Fitting a minibinder to a DUF1857 protein

A protein surface that mixes charged side chains, exposed backbone and small nonpolar patches poses an awkward chemical problem. A partner must displace water from the nonpolar parts while compensating the polar groups it covers. The DUF1857-domain-containing protein from Mortierellaceae presented such a site, spread over helices, strands and loops, to an 88-residue minibinder. All structures and binding outcomes described here were computed, and none was measured.

Target sequence: MSSTNLSFTTPINPPGAEPVLTRPQVWAGLQRKVRHANEFVPMILTCEVVSEEANVVTRVITFENGKSPIREVCTEYEPSRVEFILEDGSKVQNIVSVGMSPDNSGSDKDLFLTYAFEWKVPQGVTKGTPQWDEIVANHTKMSTGSLLNTVTVLRNMAKDGRI

Starting binder sequence: MDERNRELVELLIEVLEEIKEEMEERGEEPDGEEFREAIADFFLEEFGKISSTERGMKEMNEIKVFVLRNNDDPDKRIDYLRERLRRS

The two are predicted to dock like this:
Amino acid sequence: MSSTNLSFTTPINPPGAEPVLTRPQVWAGLQRKVRHANEFVPMILTCEVVSEEANVVTRVITFENGKSPIREVCTEYEPSRVEFILEDGSKVQNIVSVGMSPDNSGSDKDLFLTYAFEWKVPQGVTKGTPQWDEIVANHTKMSTGSLLNTVTVLRNMAKDGRI
Amino acid sequence: MDERNRELVELLIEVLEEIKEEMEERGEEPDGEEFREAIADFFLEEFGKISSTERGMKEMNEIKVFVLRNNDDPDKRIDYLRERLRRS
């Protein structure tokens, strides 16, 4: 069983960010993303919640490329992370963390969003081949696009008072 | 349609018309996968600029679904986008 493991981090409030997002705003936005992923991830066409119990949301998503719908189990650990287990065994985490400077001057507005991915690779594709490199490139493009779009959507929602 | 969505739809039309012109210059039949890939890349790059209102987000998601369905007819996609602009 092969998988690629990628993680990417972006500041939620880079210099000049306006409005500055608070942790409650970011968390509310991530809860919306769990239930309405098509509003945040360009490649997702539909997102349907099929059950919700306690902090676990089960959803079915479809992608733009017409592939079969994917069932995902999303576990929310308010106020800091969401864990996703996809039907194919792939795993994703969305993590909101506080940046800490060496002089311990961190601010509760010095927030970072990290997406950590374990993507399953089709059987028979070997690391070091062109096929492997293409899969990693596609996963990287999708992962970084999703991360950056999420922050942009969150900031726009805050501008409009939705979070 | 608010201004952010309007600007994005206008830009998407320009992208599709450019691809259509390039295919015609090469004498090629329409390639639905090339159009789908270009539209997907457009949304990957521009999706964060859509309207953040509930109505505006719903509107752009409806547009996204229409233009990303497997559909090899670029004129129908362009006509659809132009009609959505006229409604505003």
């Amino acid at each position: 069983m092969s998988s690629t493991n990628l993680s990417f981090t972006t500041p939620i409030n880079p210099p000049g960010a306006e409005p500055v997002l608070t942790r409650p705003q970011v968390w509310a936005g991530l809860q919306r993303k769990v239930r309405h992923a098509n509003e945040f991830v360009p490649m997702i066409l539909t997102c349907e919640v099929v059950s919700e119990e306690a902090n676990v949301v089960t959803r079915v998503i479809t992608f733009e490329n017409g592939k079969s719908p994917i069932r995902e189990v999303c576990t929310e650990y308010e106020p800091s992370r969401v864990e996703f287990i996809l039907e194919d065994g792939s795993k994703v985490q969305n993590i909101v963390s506080v940046g800490m400077s060496p002089d311990n001057s961190g601010s509760d507005k010095d927030l970072f969003l990290t997406y950590a991915f374990e993507w399953k690779v089709p059987q028979g594709v070997t690391k070091g081949t062109p096929q492997w490199d293409e899969i990693v490139a596609n996963h990287t493009k999708m992962s970084t696009g999703s991360l950056l779009n999420t922050v942009t959507v969150l900031r726009n929602m805050a501008k409009d008072g939705r979070i | 349609m608010d201004e952010r969505n309007r600007e994005l739809v206008e830009l998407l039309i320009e992208v599709l018309e450019e691809i259509k012109e390039e295919m015609e210059e090469r004498g090629e039949e329409p390639d639905g996968e090339e159009f789908r890939e270009a539209i997907a890349d457009f949304f990957l790059e521009e999706f964060g600029k859509i309207s953040s209102t509930e109505r505006g987000m719903k509107e752009m998601n409806e547009i996204k679904v229409f233009v990303l369905r497997n559909n090899d007819d670029p004129d129908k996609r362009i006509d659809y986008l132009r009609e959505r602009l006229r409604r505003s």

Each step made one mutation in the parent, meaning the best design up to that point, and was judged against it.

Applied to the starting binder, G48N was predicted to be detrimental to binding. Gly48, in the binder's second helix, had made a backbone hydrogen bond to target Asn156, and the mutant could not be placed reliably. Glycine lets a helix approach a surface closely, so there may have been too little room for asparagine.

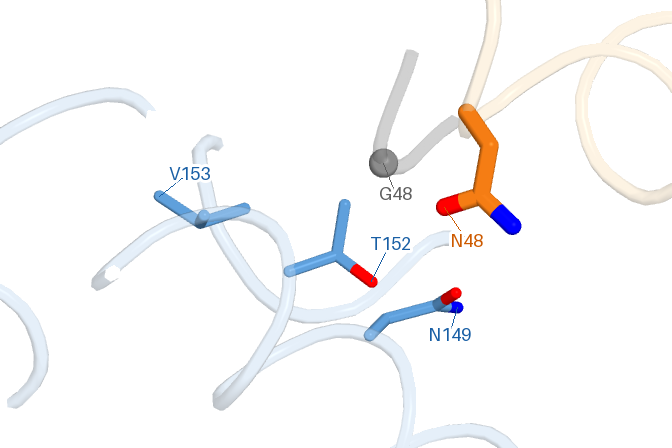
G48N is shown with the old residue in gray, the new side chain in orange, and target Asn149, Thr152 and Val153 in blue. In every panel, a dashed line is a polar contact in that particular model; a bond that most other predictions lack is treated as absent in the text.

Carrying T53M, the binder was expected to bind like the parent. Thr53, in the loop between its second and third helices, only grazed target Asp160 and Arg162. Methionine reached far enough to rest against Asp160, but a nonpolar chain probably had little to gain from a carboxylate, and it was not kept.

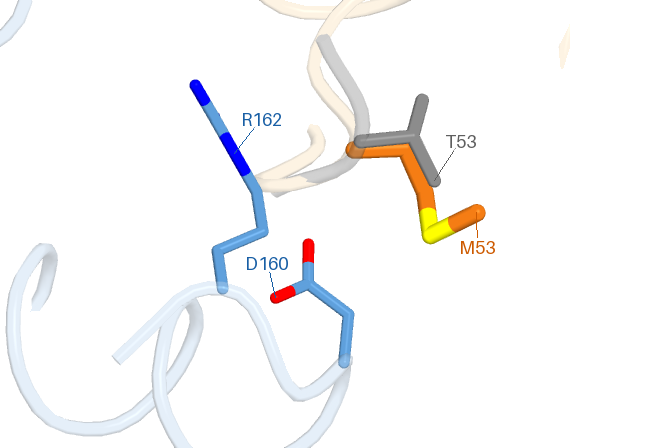
T53M is shown beside target Asp160 and Arg162.

The N61H mutant was classed by prediction as affinity-reducing. Asn61, on the binder's third helix, had made only glancing contact with target Asn38 and Glu39, and histidine left the binding mode uncertain. The rigid ring may have fitted poorly, although the sparse contacts did not establish a cause.

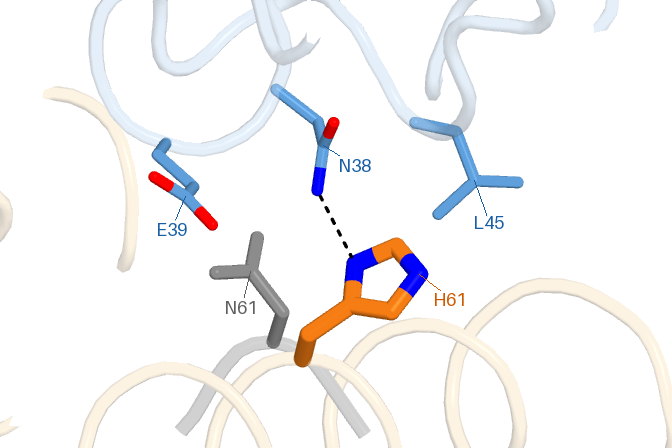
N61H appears with target Asn38, Glu39 and Leu45.

In this binder, T53Y left predicted binding about the same. Tyrosine lay against target Asp160, which threonine had scarcely reached. As with methionine, more contact with this charged residue brought no evident reward, and threonine stayed.

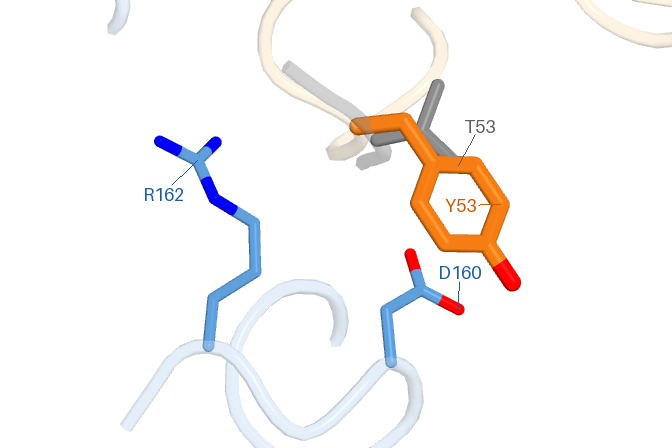
T53Y is drawn near target Asp160 and Arg162.

As for K64F, modelled binding suffered. Lys64, on the binder's third helix, had donated hydrogen bonds to the backbone of target Asn38, Pro42 and Ile44 while leaning on Leu45. Phenylalanine has no side-chain donor to offer carbonyl oxygens, which likely explained why no dependable complex emerged.

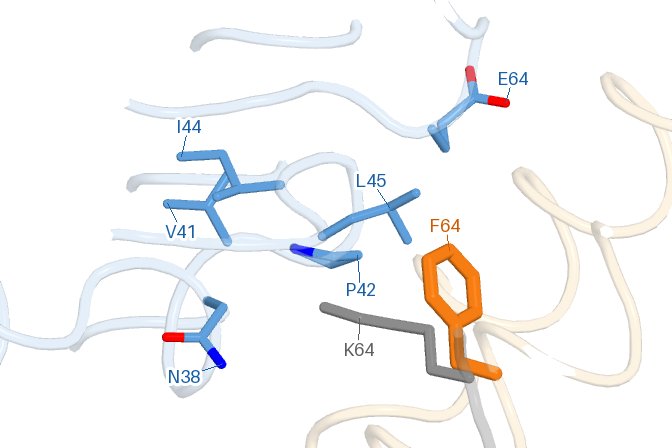
K64F is overlaid on the parent's pose, among target Asn38, Pro42, Ile44 and Leu45.

With E54L, the design was predicted to rank below the parent as a binder. Glu54, early in its third helix, had lain against target Arg162 and formed a salt bridge with it. Leucine could not supply that charge pairing, a plausible reason for the decline, and the mutant's placement was uncertain.

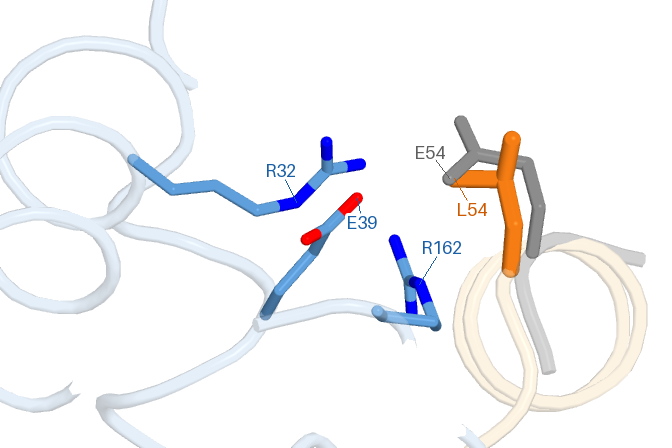
E54L is overlaid on the parent's pose, near target Arg32, Glu39 and Arg162.

Applied to the still unchanged parent, K64R was predicted to be highly beneficial. Arginine kept lysine's hydrogen bonds to the backbone of target Asn38, Pro42 and Ile44 and its contact with Leu45. Elsewhere, binder Arg69 gained a hydrogen bond to target Thr62. The broad guanidinium group may have met the carbonyls with better geometry than a single ammonium group could. This mutant became the parent.

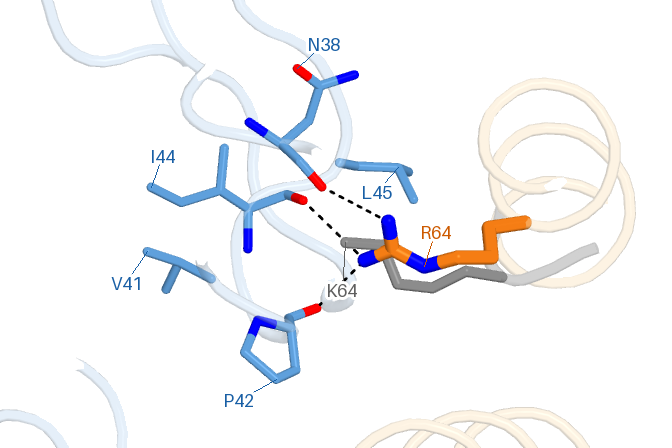
K64R is shown among target Asn38, Pro42, Ile44 and Leu45.

Carrying L44V, the binder was modelled as binding much like its new parent. Leu44, in the second helix, rested on target Pro42, whereas the shorter valine only brushed Pro42 and Met43. That packing apparently contributed little, but shortening it offered no advantage, so leucine remained.

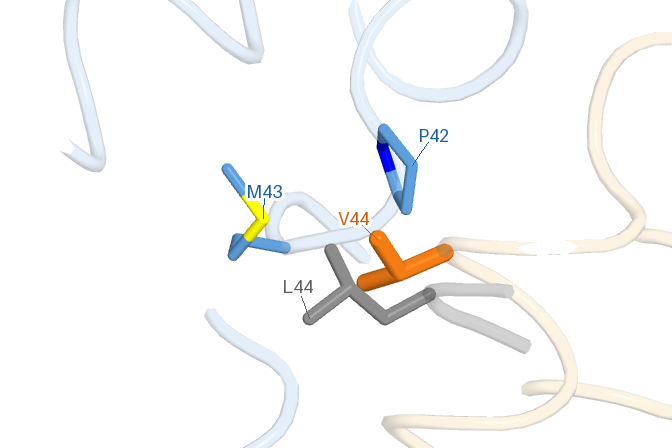
L44V appears beside target Pro42 and Met43.

The F47L mutant was computed to be strongly affinity-reducing. Phe47, also in the binder's second helix, had spread across target Glu39, Phe40, Val41 and Pro42. Leucine preserved the nonpolar character but gave no trustworthy binding mode, suggesting that this patch needed the reach and flat face of the ring.

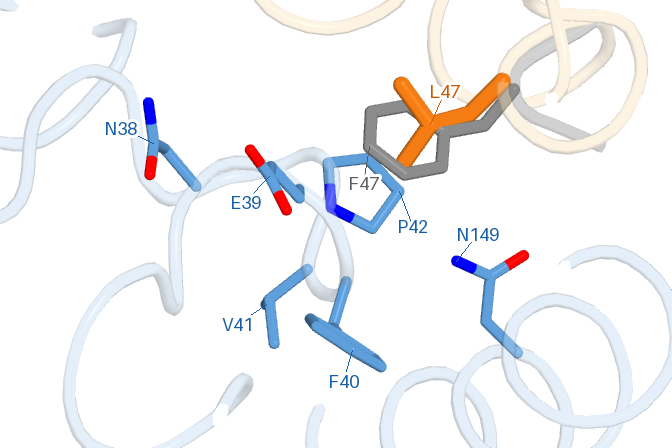
F47L is superimposed on the parent's pose, with target Glu39, Phe40, Val41 and Pro42.

In this binder, N61M boosted predicted binding. Methionine settled against target Asn38 and Glu39, which asparagine had merely skimmed, although binder Phe47 lost its contact with target Val41. A flexible, unbranched chain could presumably follow this surface where the histidine ring could not. Met61 was carried forward with Arg64.

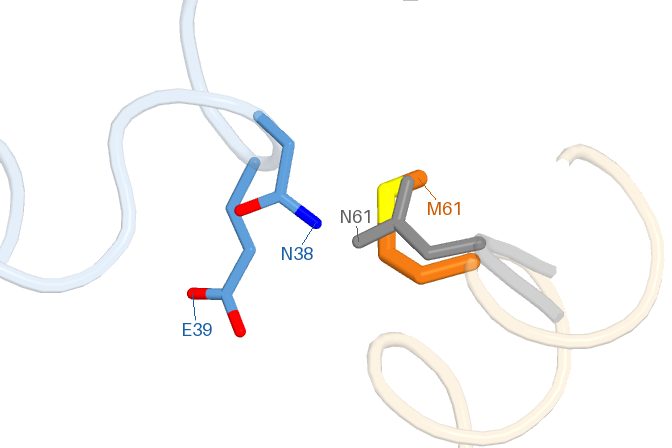
N61M is drawn with target Asn38 and Glu39.

With the reversion R64K, computed binding suffered. Of arginine's backbone partners on the target, lysine kept only Pro42, though it still touched Leu45 and formed a salt bridge with Glu64. Binder Glu54 also paired with target Arg32, and binder Leu68 reached target Glu64, while binder Ser52 lost its hydrogen bond to the backbone of target Asn156. The new charge pairs seemed a poor exchange for the backbone bonds, and arginine stayed.

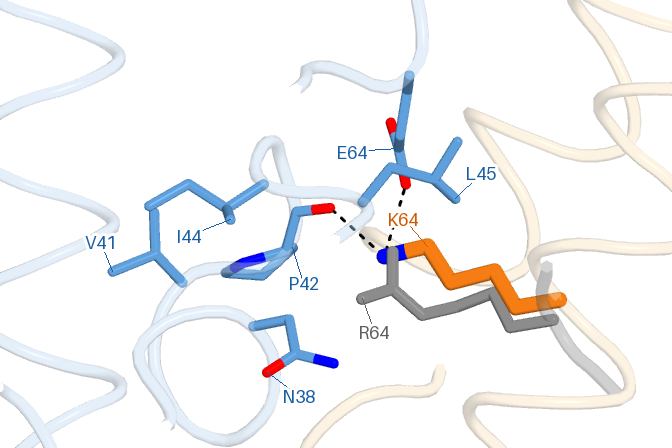
R64K is shown with target Asn38, Pro42, Ile44, Leu45 and Glu64.

With T53E, the binder was expected to rank alongside the parent. In place of threonine's faint contacts, glutamate brought a negative charge close to target Asp160. Water may have screened the repulsion at this loop position, but nothing was gained and the mutation was dropped.

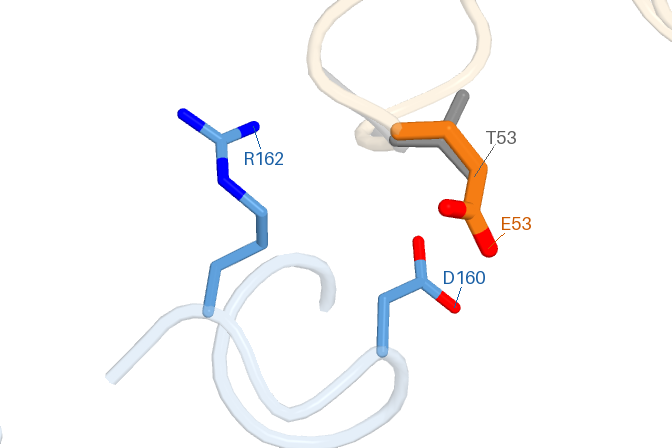
T53E appears near target Asp160 and Arg162.

Applied to this binder, M57Y was predicted to be severely detrimental. Met57, in the third helix, had lain against target Glu39, and the tyrosine mutant had no well-defined position on the target. A space suited to pliable methionine may have been unable to accept a wide, stiff ring.

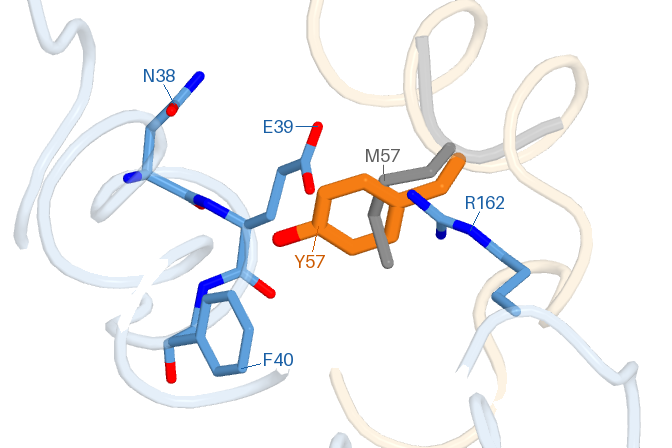
M57Y is laid onto the parent's pose, beside target Asn38, Glu39, Phe40 and Arg162.

Carrying L68F, the binder was predicted to bind better than the parent. Leu68, farther along the third helix, touched target Leu45, whereas phenylalanine covered both Leu45 and Glu64. Binder Arg64 gave up its own contact with target Leu45, but the ring's broader coverage apparently outweighed this. Phe68 joined Met61 and Arg64 in the parent.

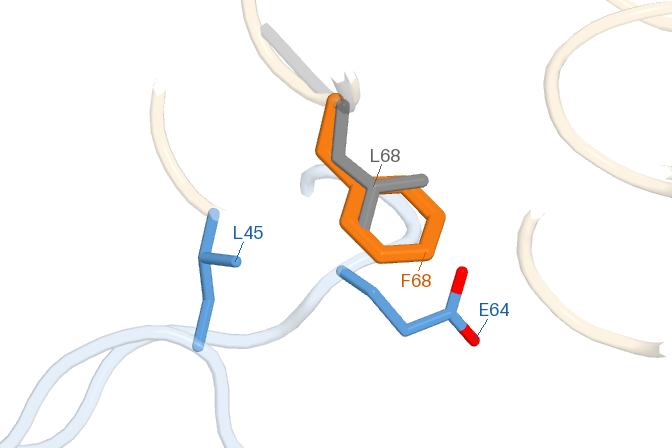
L68F is shown with target Leu45 and Glu64.

The T53N mutant was classed as affinity-reducing in the prediction. In this parent the backbone of Thr53 hydrogen-bonded to target Asp160, and asparagine preserved that bond. Elsewhere, binder Arg36 lost its salt bridge to target Glu64 and binder Ser52 its bond to the backbone of target Asn156, while binder Arg64 picked up target Leu45 and a salt bridge to Glu64. The binder may have shifted, but the local contacts did not explain why. Threonine was retained.

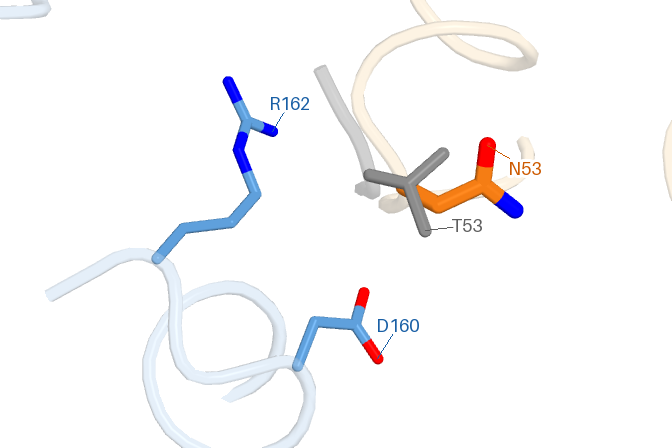
T53N is drawn beside target Asp160 and Arg162.

In this binder, R36Y did not appreciably alter modelled binding. Arg36, in the second helix, had paired with target Glu64 and touched Asn65, and tyrosine lay against both without the salt bridge. Binder Arg64 took over the pairing with target Glu64 and gained contact with Leu45 and a hydrogen bond to the Asn38 backbone, which may have compensated. The parent kept Arg36.

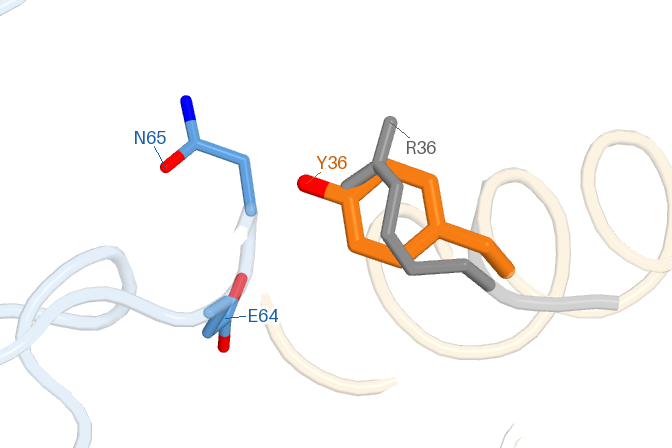
R36Y appears with target Glu64 and Asn65.

As for F68M, predicted binding suffered greatly. Methionine touched target Leu45 and Glu64 just as phenylalanine had, while binder Arg64 regained target Leu45 and binder Arg36 lost its salt bridge to target Glu64. These changes hardly accounted for so large a decline. Since leucine had also ranked lower, the ring's flat, rigid surface probably mattered more than nonpolar character alone.

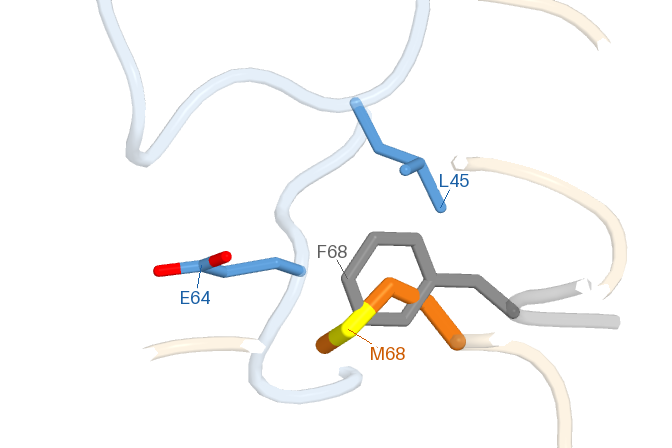
F68M is shown beside target Leu45 and Glu64.

The best design overall was N61M/K64R/L68F, which ranked far above the starting binder in predicted binding and had a confidently modelled interface.

Final binder sequence: MDERNRELVELLIEVLEEIKEEMEERGEEPDGEEFREAIADFFLEEFGKISSTERGMKEMMEIRVFVFRNNDDPDKRIDYLRERLRRS

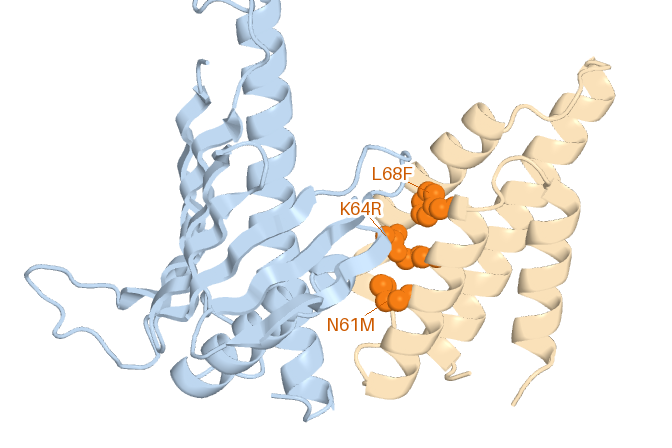
The final complex is shown with the target in pale blue, the binder in pale orange and the side chains changed by N61M/K64R/L68F as orange spheres.

The predictions favored a binder closely fitted to the target stretch from Asn38 to Leu45. At binder position 64 they preferred arginine, donating hydrogen bonds to the backbone of target Pro42 and Ile44. They favored phenylalanine at 47, over target Glu39, Phe40 and Pro42, and again at 68, over target Leu45 and Glu64. Flexible methionines suited 57 and 61, beside target Glu39. Toward target Asn156, Asp160 and Arg162, they supported keeping binder Gly48 and Glu54, although the latter's salt bridge was absent from the final model. Binder Ser52 hydrogen-bonded in that region but was never varied.

The changes to avoid in the binder, by these predictions, were rings at 57, 61 or 64, aliphatic replacements at 47 or 68, leucine at 54, and asparagine at 48 or 53. The other substitutions tried at 36, 44 and 53 were tolerated but brought no predicted gain.